# Mutations in a minibinder against an LpdD-like protein

The target is the LpdD-like chaperone-like domain-containing protein from Desulfitobacteriaceae.

Target sequence: MWQGQEGEGRCLLTLILTDTGNGIHGLLTGGEKPHIGGVVLALPRPSLSGGGWSSDVYITPVPGHKDVDVARTAAETLARELRLPVAITAGIHSDHLCPEELSKIICHCNTLTSSALAFFKNKN

Starting binder sequence: GPKELAKYILEQIEKAKELFPKVSEEAVEALEKIEKEIKEIIEKLEDPSDFLKRLYALLVNNMYNVERFAELGDEEDFRYAVERFLSEMPRFLD

Modelled complex:
């Protein structure tokens, strides 16, 4: 299990990832009113253009919620780089986020993703 | 087999052609580009079997969200699902 936090206040994000043996299951939460806003599944595959890897991303958003957009990048990156299936449940909610706050949340998610990636690559 | 899978893929694309005009003409144009690119990739692949399986799975996932939100009647959710479809398909084709 790996867990990380980035940011503070309305922009605090927590990412929890569990290694299931042949895949990773995760929970991405944040904001003032954590909930479940959707689920993301990323499946690794070789790139069609050759010379690298990609992932296919499947999304199930909860009506009225776009939290999956934040989790999508994390799931895609982890699946592609670790070559493992990654499923992340997203639950990020704060009322009236301004563009600067949203940008911070995205930046924090990228930092958490990089930290998690480093951890799992050393465990392989 | 591959013939049945191609039929199922066409069915998903036809559903999208019925629904995407309700969002915008730009959505229809983007769908047409995606359909053209799919055909080009199939023609270039020596064995398209894996590509067709992954394509079908992705189409079913995206079209489920599109159809469900269209049925619920919330215009914002419906537009979101269509935008997600149009964002994911070019990435899948890369």
């Amino acid at each position: 299990m790996w867990q990380g936090q980035e940011g503070e206040g309305r922009c605090l994000l927590t990412l929890i990832l569990t290694d299931t043996g042949n895949g990773i299951h995760g929970l991405l939460t944040g904001g003032e009113k954590p909930h479940i806003g959707g689920v993301v599944l990323a499946l690794p595959r070789p790139s069609l253009s050759g010379g690298g890897w990609s992932s296919d991303v499947y999304i199930t958003p909860v009506p009225g919620h776009k939290d999956v957009d934040v989790a999508r990048t994390a799931a895609e990156t982890l699946a592609r780089e670790l070559r493992l299936p990654v499923a992340i449940t997203a639950g990020i909610h704060s009322d009236h986020l301004c563009p600067e706050e949203l940008s911070k949340i995205i930046c924090h998610c990228n930092t958490l993703t990089s930290s998690a990636l480093a951890f799992f690559k050393n465990k392989n | 087999g591959p013939k049945e899978l191609a039929k199922y893929i066409l069915e998903q694309i036809e559903k999208a052609k019925e629904l995407f005009p309700k969002v915008s003409e730009e959505a229809v144009e983007a769908l047409e580009k995606i359909e053209k690119e799919i055909k080009e990739i199939i023609e270039k692949l020596e064995d398209p079997s894996d590509f067709l399986k992954r394509l079908y799975a992705l189409l079913v996932n995206n079209m489920y969200n599109v159809e469900r939100f269209a049925e619920l009647g919330d215009e914002e959710d419906f537009r979101y699902a269509v935008e997600r479809f149009l964002s994911e398909m070019p990435r899948f084709l890369d």

Every structure here, and every gain, loss or lack of change, is computed rather than measured.

1. L93W, in the binder's C-terminal tail, is predicted to destabilize the complex severely. In the parent, here the starting binder, L93 only grazes target L48, and with tryptophan the binder cannot be placed reliably. The indole may be too bulky for this spot, though so light a contact does little to explain the loss.

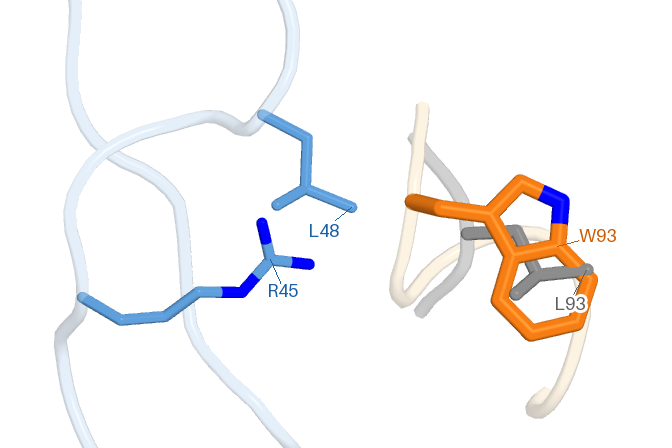
L93W laid onto the parent's pose, with the old side chain in gray, the new one in orange, and target R45 and L48 in blue. These views use one predicted model apiece and draw its polar contacts as dashes; the discussion ignores those that don't recur across predictions.

2. D94N, at the end of the tail, leaves predicted affinity about the same. The main-chain hydrogen bond with target L48 persists, while the bond to target R45 gives way to bonds with S47 and S49. The side-chain charge appears dispensable, but the parent is kept.

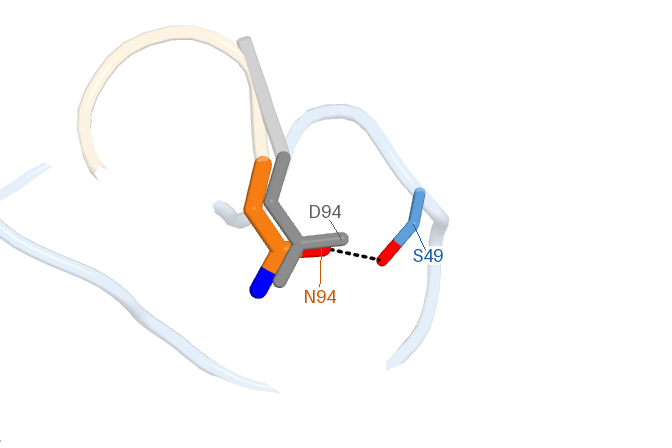
D94N beside target S49.

3. R84N/R91Y, in binder helix 4, is predicted to be tolerated, with no gain to carry forward. The arginines' salt bridges to target D69 and E76 disappear, but so does their like-charge proximity to target R72. Lost attraction and relieved repulsion may roughly cancel.

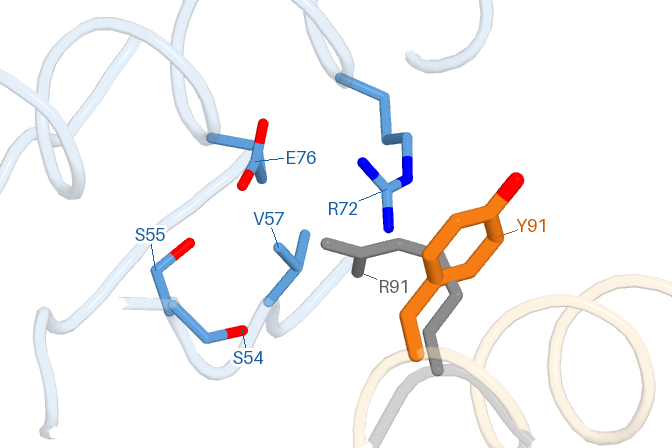
R91Y with target S54, S55, V57, R72 and E76.

4. N61H, in binder helix 3, is predicted to stabilize the complex. Like asparagine, histidine lies against target Y58 and hydrogen-bonds to the backbone of target I59, and it adds packing against I59. The ring plausibly covers more of this strand while remaining a polar partner for it. This design becomes the parent.

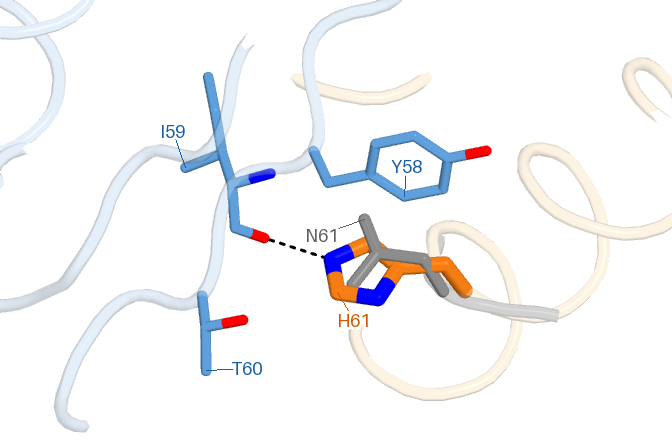
N61H alongside target Y58, I59 and T60.

5. With E88T/P90S in helix 4, computed binding holds steady, and the parent stays. Binder E88 rests on target I59 and forms a salt bridge with target R72, whereas threonine hardly reaches either. A new hydrogen bond from binder S87 to R72 may compensate. Position 90 has no lasting target contact in either form.

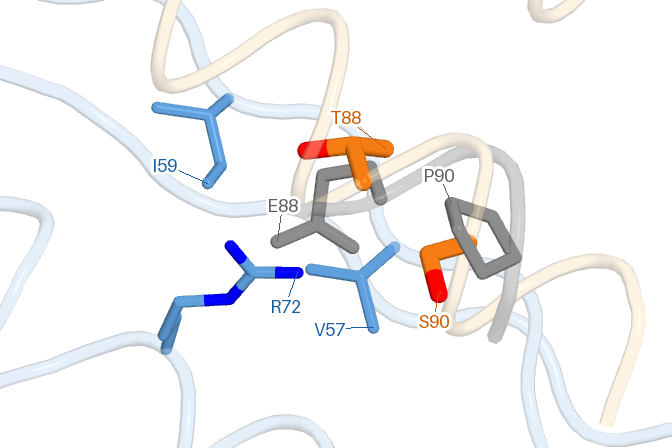
E88T/P90S with target V57, I59 and R72.

6. H61F/E76F underperforms in silico by a wide margin. Binder F61 lies along target Y58, I59 and T60, but its ring cannot hydrogen-bond to the I59 backbone. In helix 4, F76 trades a salt bridge with target K66 for simple packing. Losing either polar interaction could be responsible, and this design does not separate them.

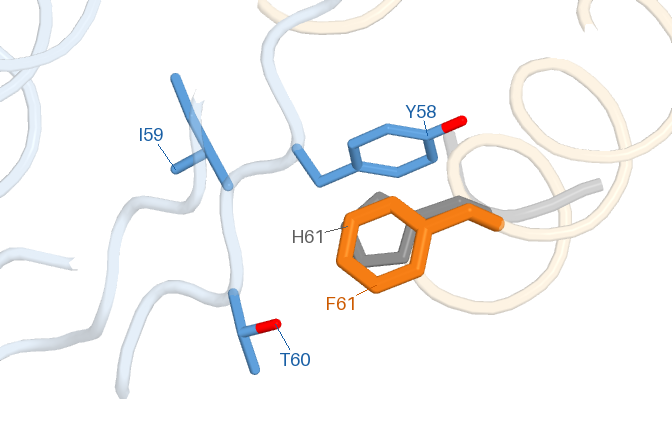
H61F against target Y58, I59 and T60.

7. With R84I, predicted affinity is higher. The arginine pairs with target D69 but also sits near the positive target R72, while isoleucine nestles against target I59 and P61. Asparagine also removes this charge in design 3, without a gain, so the nonpolar contact is the likelier benefit, although R91Y clouds that comparison. R84I joins N61H in the parent.

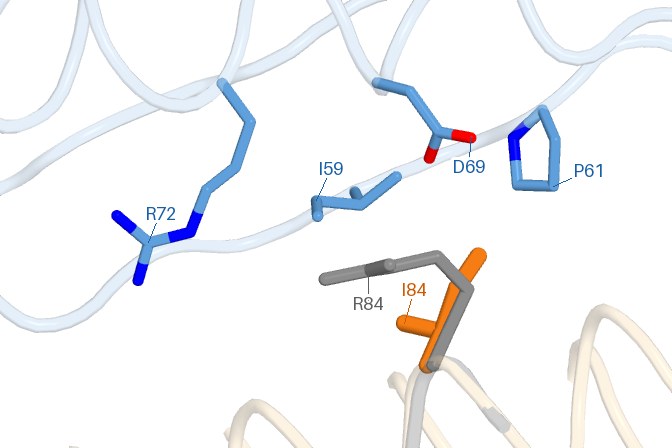
R84I among target I59, P61, D69 and R72.

8. N65Q/D94E makes no appreciable difference to computed binding and is not retained. In helix 3, glutamine preserves the asparagine's hydrogen bond to the backbone of target I59. Binder E94 keeps the main-chain bond with target L48 and exchanges R45 for S47 and S49. The salt bridge from binder E76 to target K66 also lapses, which hints that position 61 matters more in design 6.

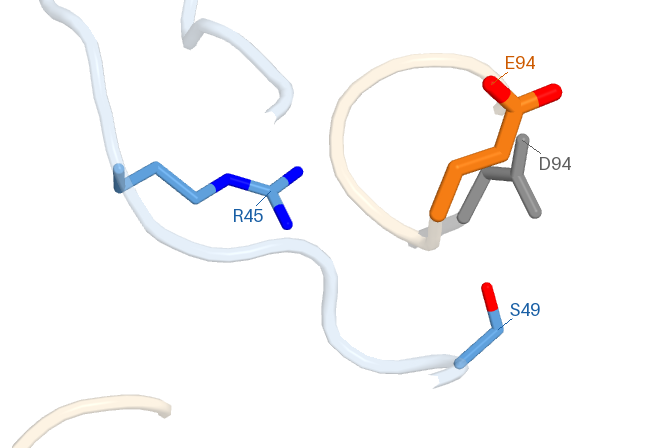
D94E near target R45 and S49.

9. Y80F, in helix 4, is predicted to be tolerated without improving on the parent. Removing the hydroxyl removes a hydrogen bond to target D69, but the ring still contacts target P61, K66, V68 and D69. The ring therefore seems more important than that bond. The parent is unchanged.

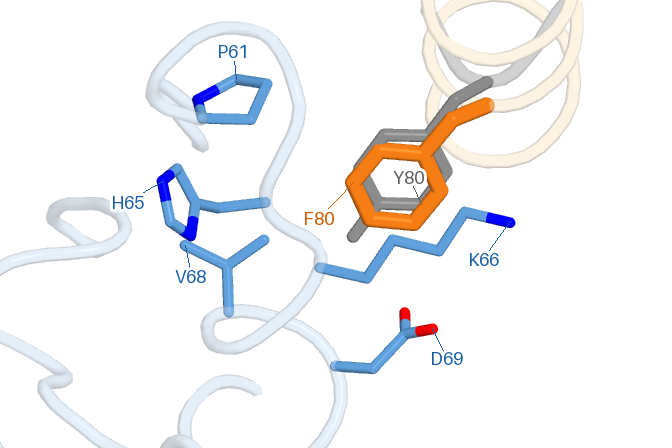
Y80F with target P61, H65, K66, V68 and D69.

10. F51I/Y80H outperforms the parent in silico. In helix 3, I51 touches target L48, as phenylalanine does. Binder H80 retains the hydrogen bond to target D69 and the packing with P61 and K66, but no longer reaches V68. Elsewhere, binder R54, L58 and R91 gain contacts with target R45, D56 and S55, respectively. A small resettling of the interface may explain the gain, which cannot be assigned to either mutation alone. Both are carried forward.

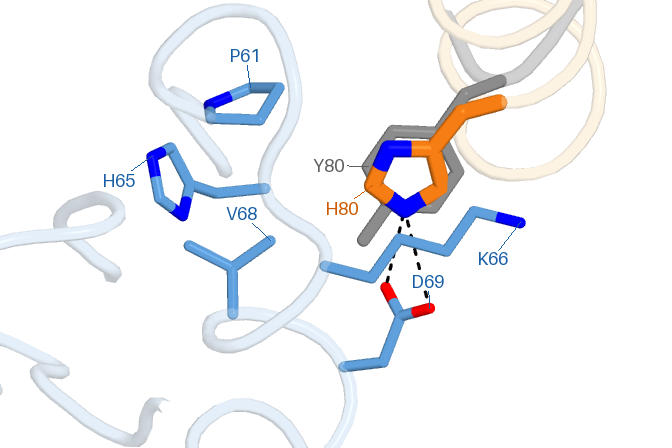
Y80H with target P61, H65, K66, V68 and D69.

11. F92T, at the end of helix 4, is predicted to be highly damaging. Binder F92 hydrogen-bonds to target R45 through its backbone, and the mutant has no dependable binding pose. Threonine has the same backbone atoms, so that contact does not explain the result. A small, beta-branched residue may support the helix end less well.

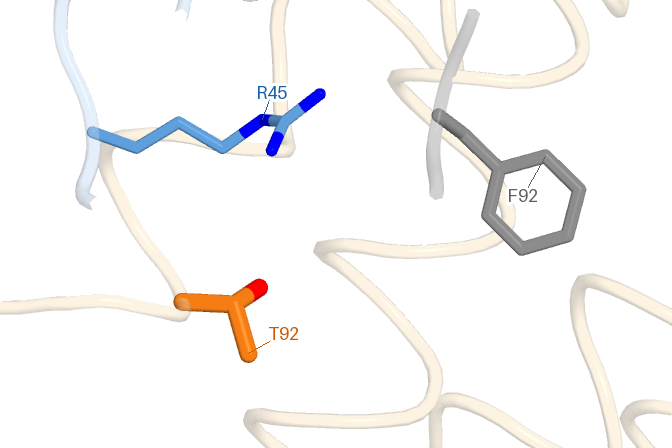
F92T laid onto the parent's pose, with target R45.

12. With D94P, computed binding goes down sharply. In the parent, the main chain of D94 bonds to target R45 and L48, while the proline design yields no convincing complex. Since asparagine and glutamate are tolerated here in earlier parents, the probable cause is proline's constrained backbone and missing amide hydrogen.

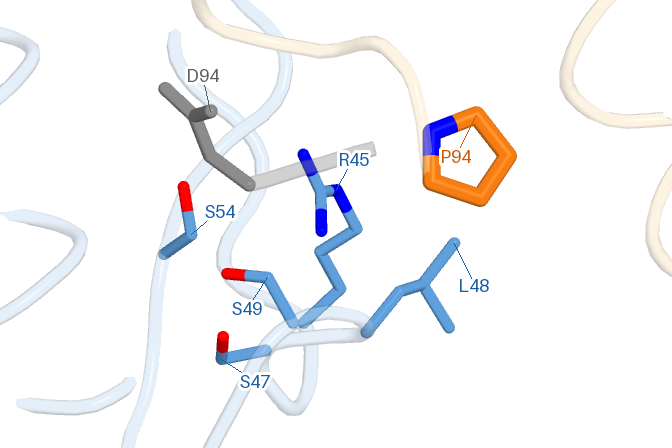
D94P overlaid on the parent's pose, with target R45, S47, L48, S49 and S54.

13. E88W/F92G is predicted to destabilize the complex greatly. In the parent, E88 meets target I59 and R72 and the F92 backbone meets target R45, but the mutant's placement is too uncertain to assign contacts. Tryptophan may crowd the interface, although design 11 suggests that losing the phenylalanine could suffice.

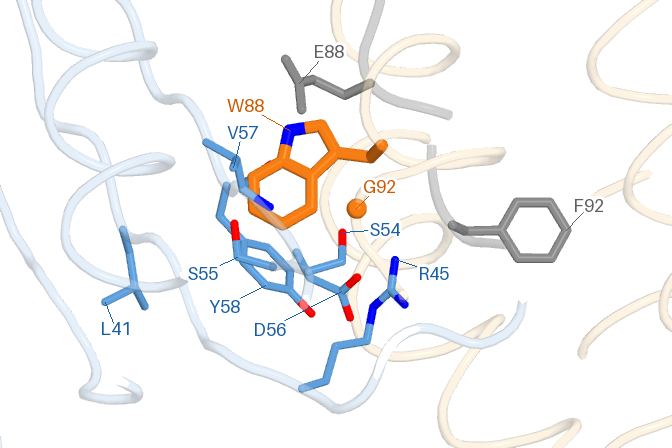
E88W/F92G laid onto the parent's pose, with target L41, R45 and S54 through Y58.

14. For R54K/H61W, both in helix 3, predicted affinity is lower. Lysine loses the arginine's salt bridge to target D56 and only brushes target R45 and Y58. Tryptophan keeps the contact with Y58 and the bond to the target I59 backbone, but lacks the bond that this parent's histidine makes to target T60. Either mutation may account for the decline.

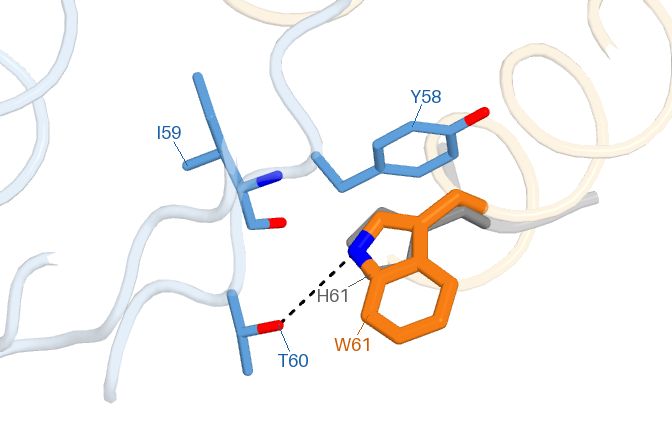
H61W beside target Y58, I59 and T60.

15. F69Q/E88H underperforms badly in silico. In the parent, F69 of helix 3 covers target P61 and P63 and E88 pairs with target R72, whereas no reliable pose emerges for the mutant. Design 5 tolerates losing that salt bridge, so suspicion falls on removing the aromatic ring from the prolines, though histidine at 88 could also fit poorly.

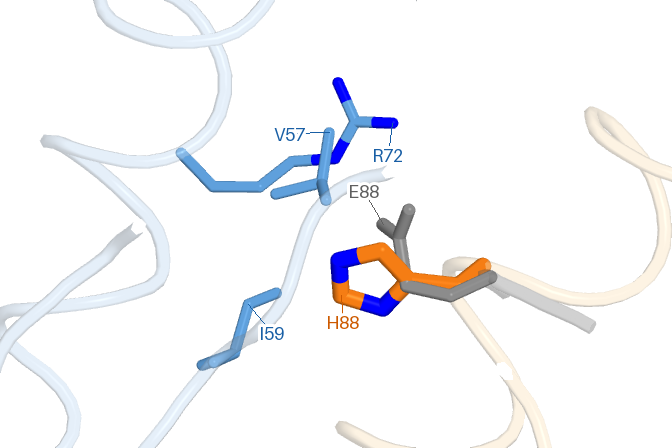
E88H superimposed on the parent's pose, with target V57, I59 and R72.

16. With E88D/L93V, computed binding goes down steeply. The shorter aspartate loses touch with target I59 and R72, and binder position 93 loses its main-chain bond to target S49. Binder R91 also gives up its links to target S55 and E76. The end of helix 4 and the tail seem to loosen together, but neither mutation can be singled out.

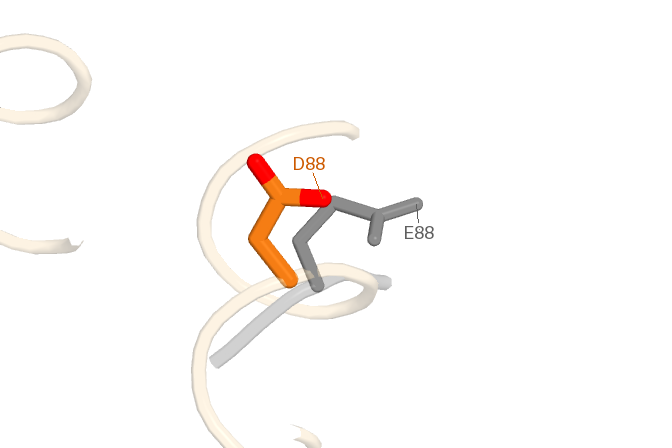
E88D with the parent binder laid onto the new pose and no target residues drawn.

The best design overall is design 10, which carries F51I/N61H/Y80H/R84I. Its predicted affinity is far higher than that of the starting binder, and its interface is modelled with confidence.

Final binder sequence: GPKELAKYILEQIEKAKELFPKVSEEAVEALEKIEKEIKEIIEKLEDPSDILKRLYALLVHNMYNVERFAELGDEEDFRHAVEIFLSEMPRFLD

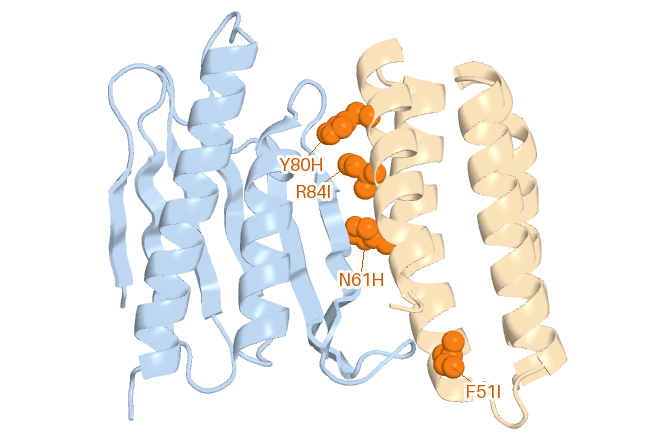
The final complex, with the target in pale blue, the binder in pale orange and the F51I/N61H/Y80H/R84I side chains as orange spheres.

The predictions favor a binder that both covers the target strand from Y58 to P61 and hydrogen-bonds to its backbone. Histidine at binder position 61 does both, supported by an amide side chain at 65. Nonpolar binder residues surround them: A57 and L58 on target Y58, I84 on target I59 and P61, and F69 on target P61 and P63. Position 80 accepts each ring tried against target K66 and D69, with histidine favored in combination with I51, which meets target L48.

Charged binder residues R54, E88 and R91 pair with target D56, R72 and E76, respectively, although 88 and 91 each accept a replacement within a double mutant. The tail engages target R45, L48 and S49 through its main chain, and the predictions favor keeping F92 and L93, with aspartate, asparagine or glutamate at 94. They argue against small residues at 92, tryptophan at 93 and proline at 94. Less certainly, because the evidence comes from paired mutations, they also disfavor losing the hydrogen bond at 61, the aromatic ring at 69 or the arginine at 54, and placing aspartate, histidine or tryptophan at 88.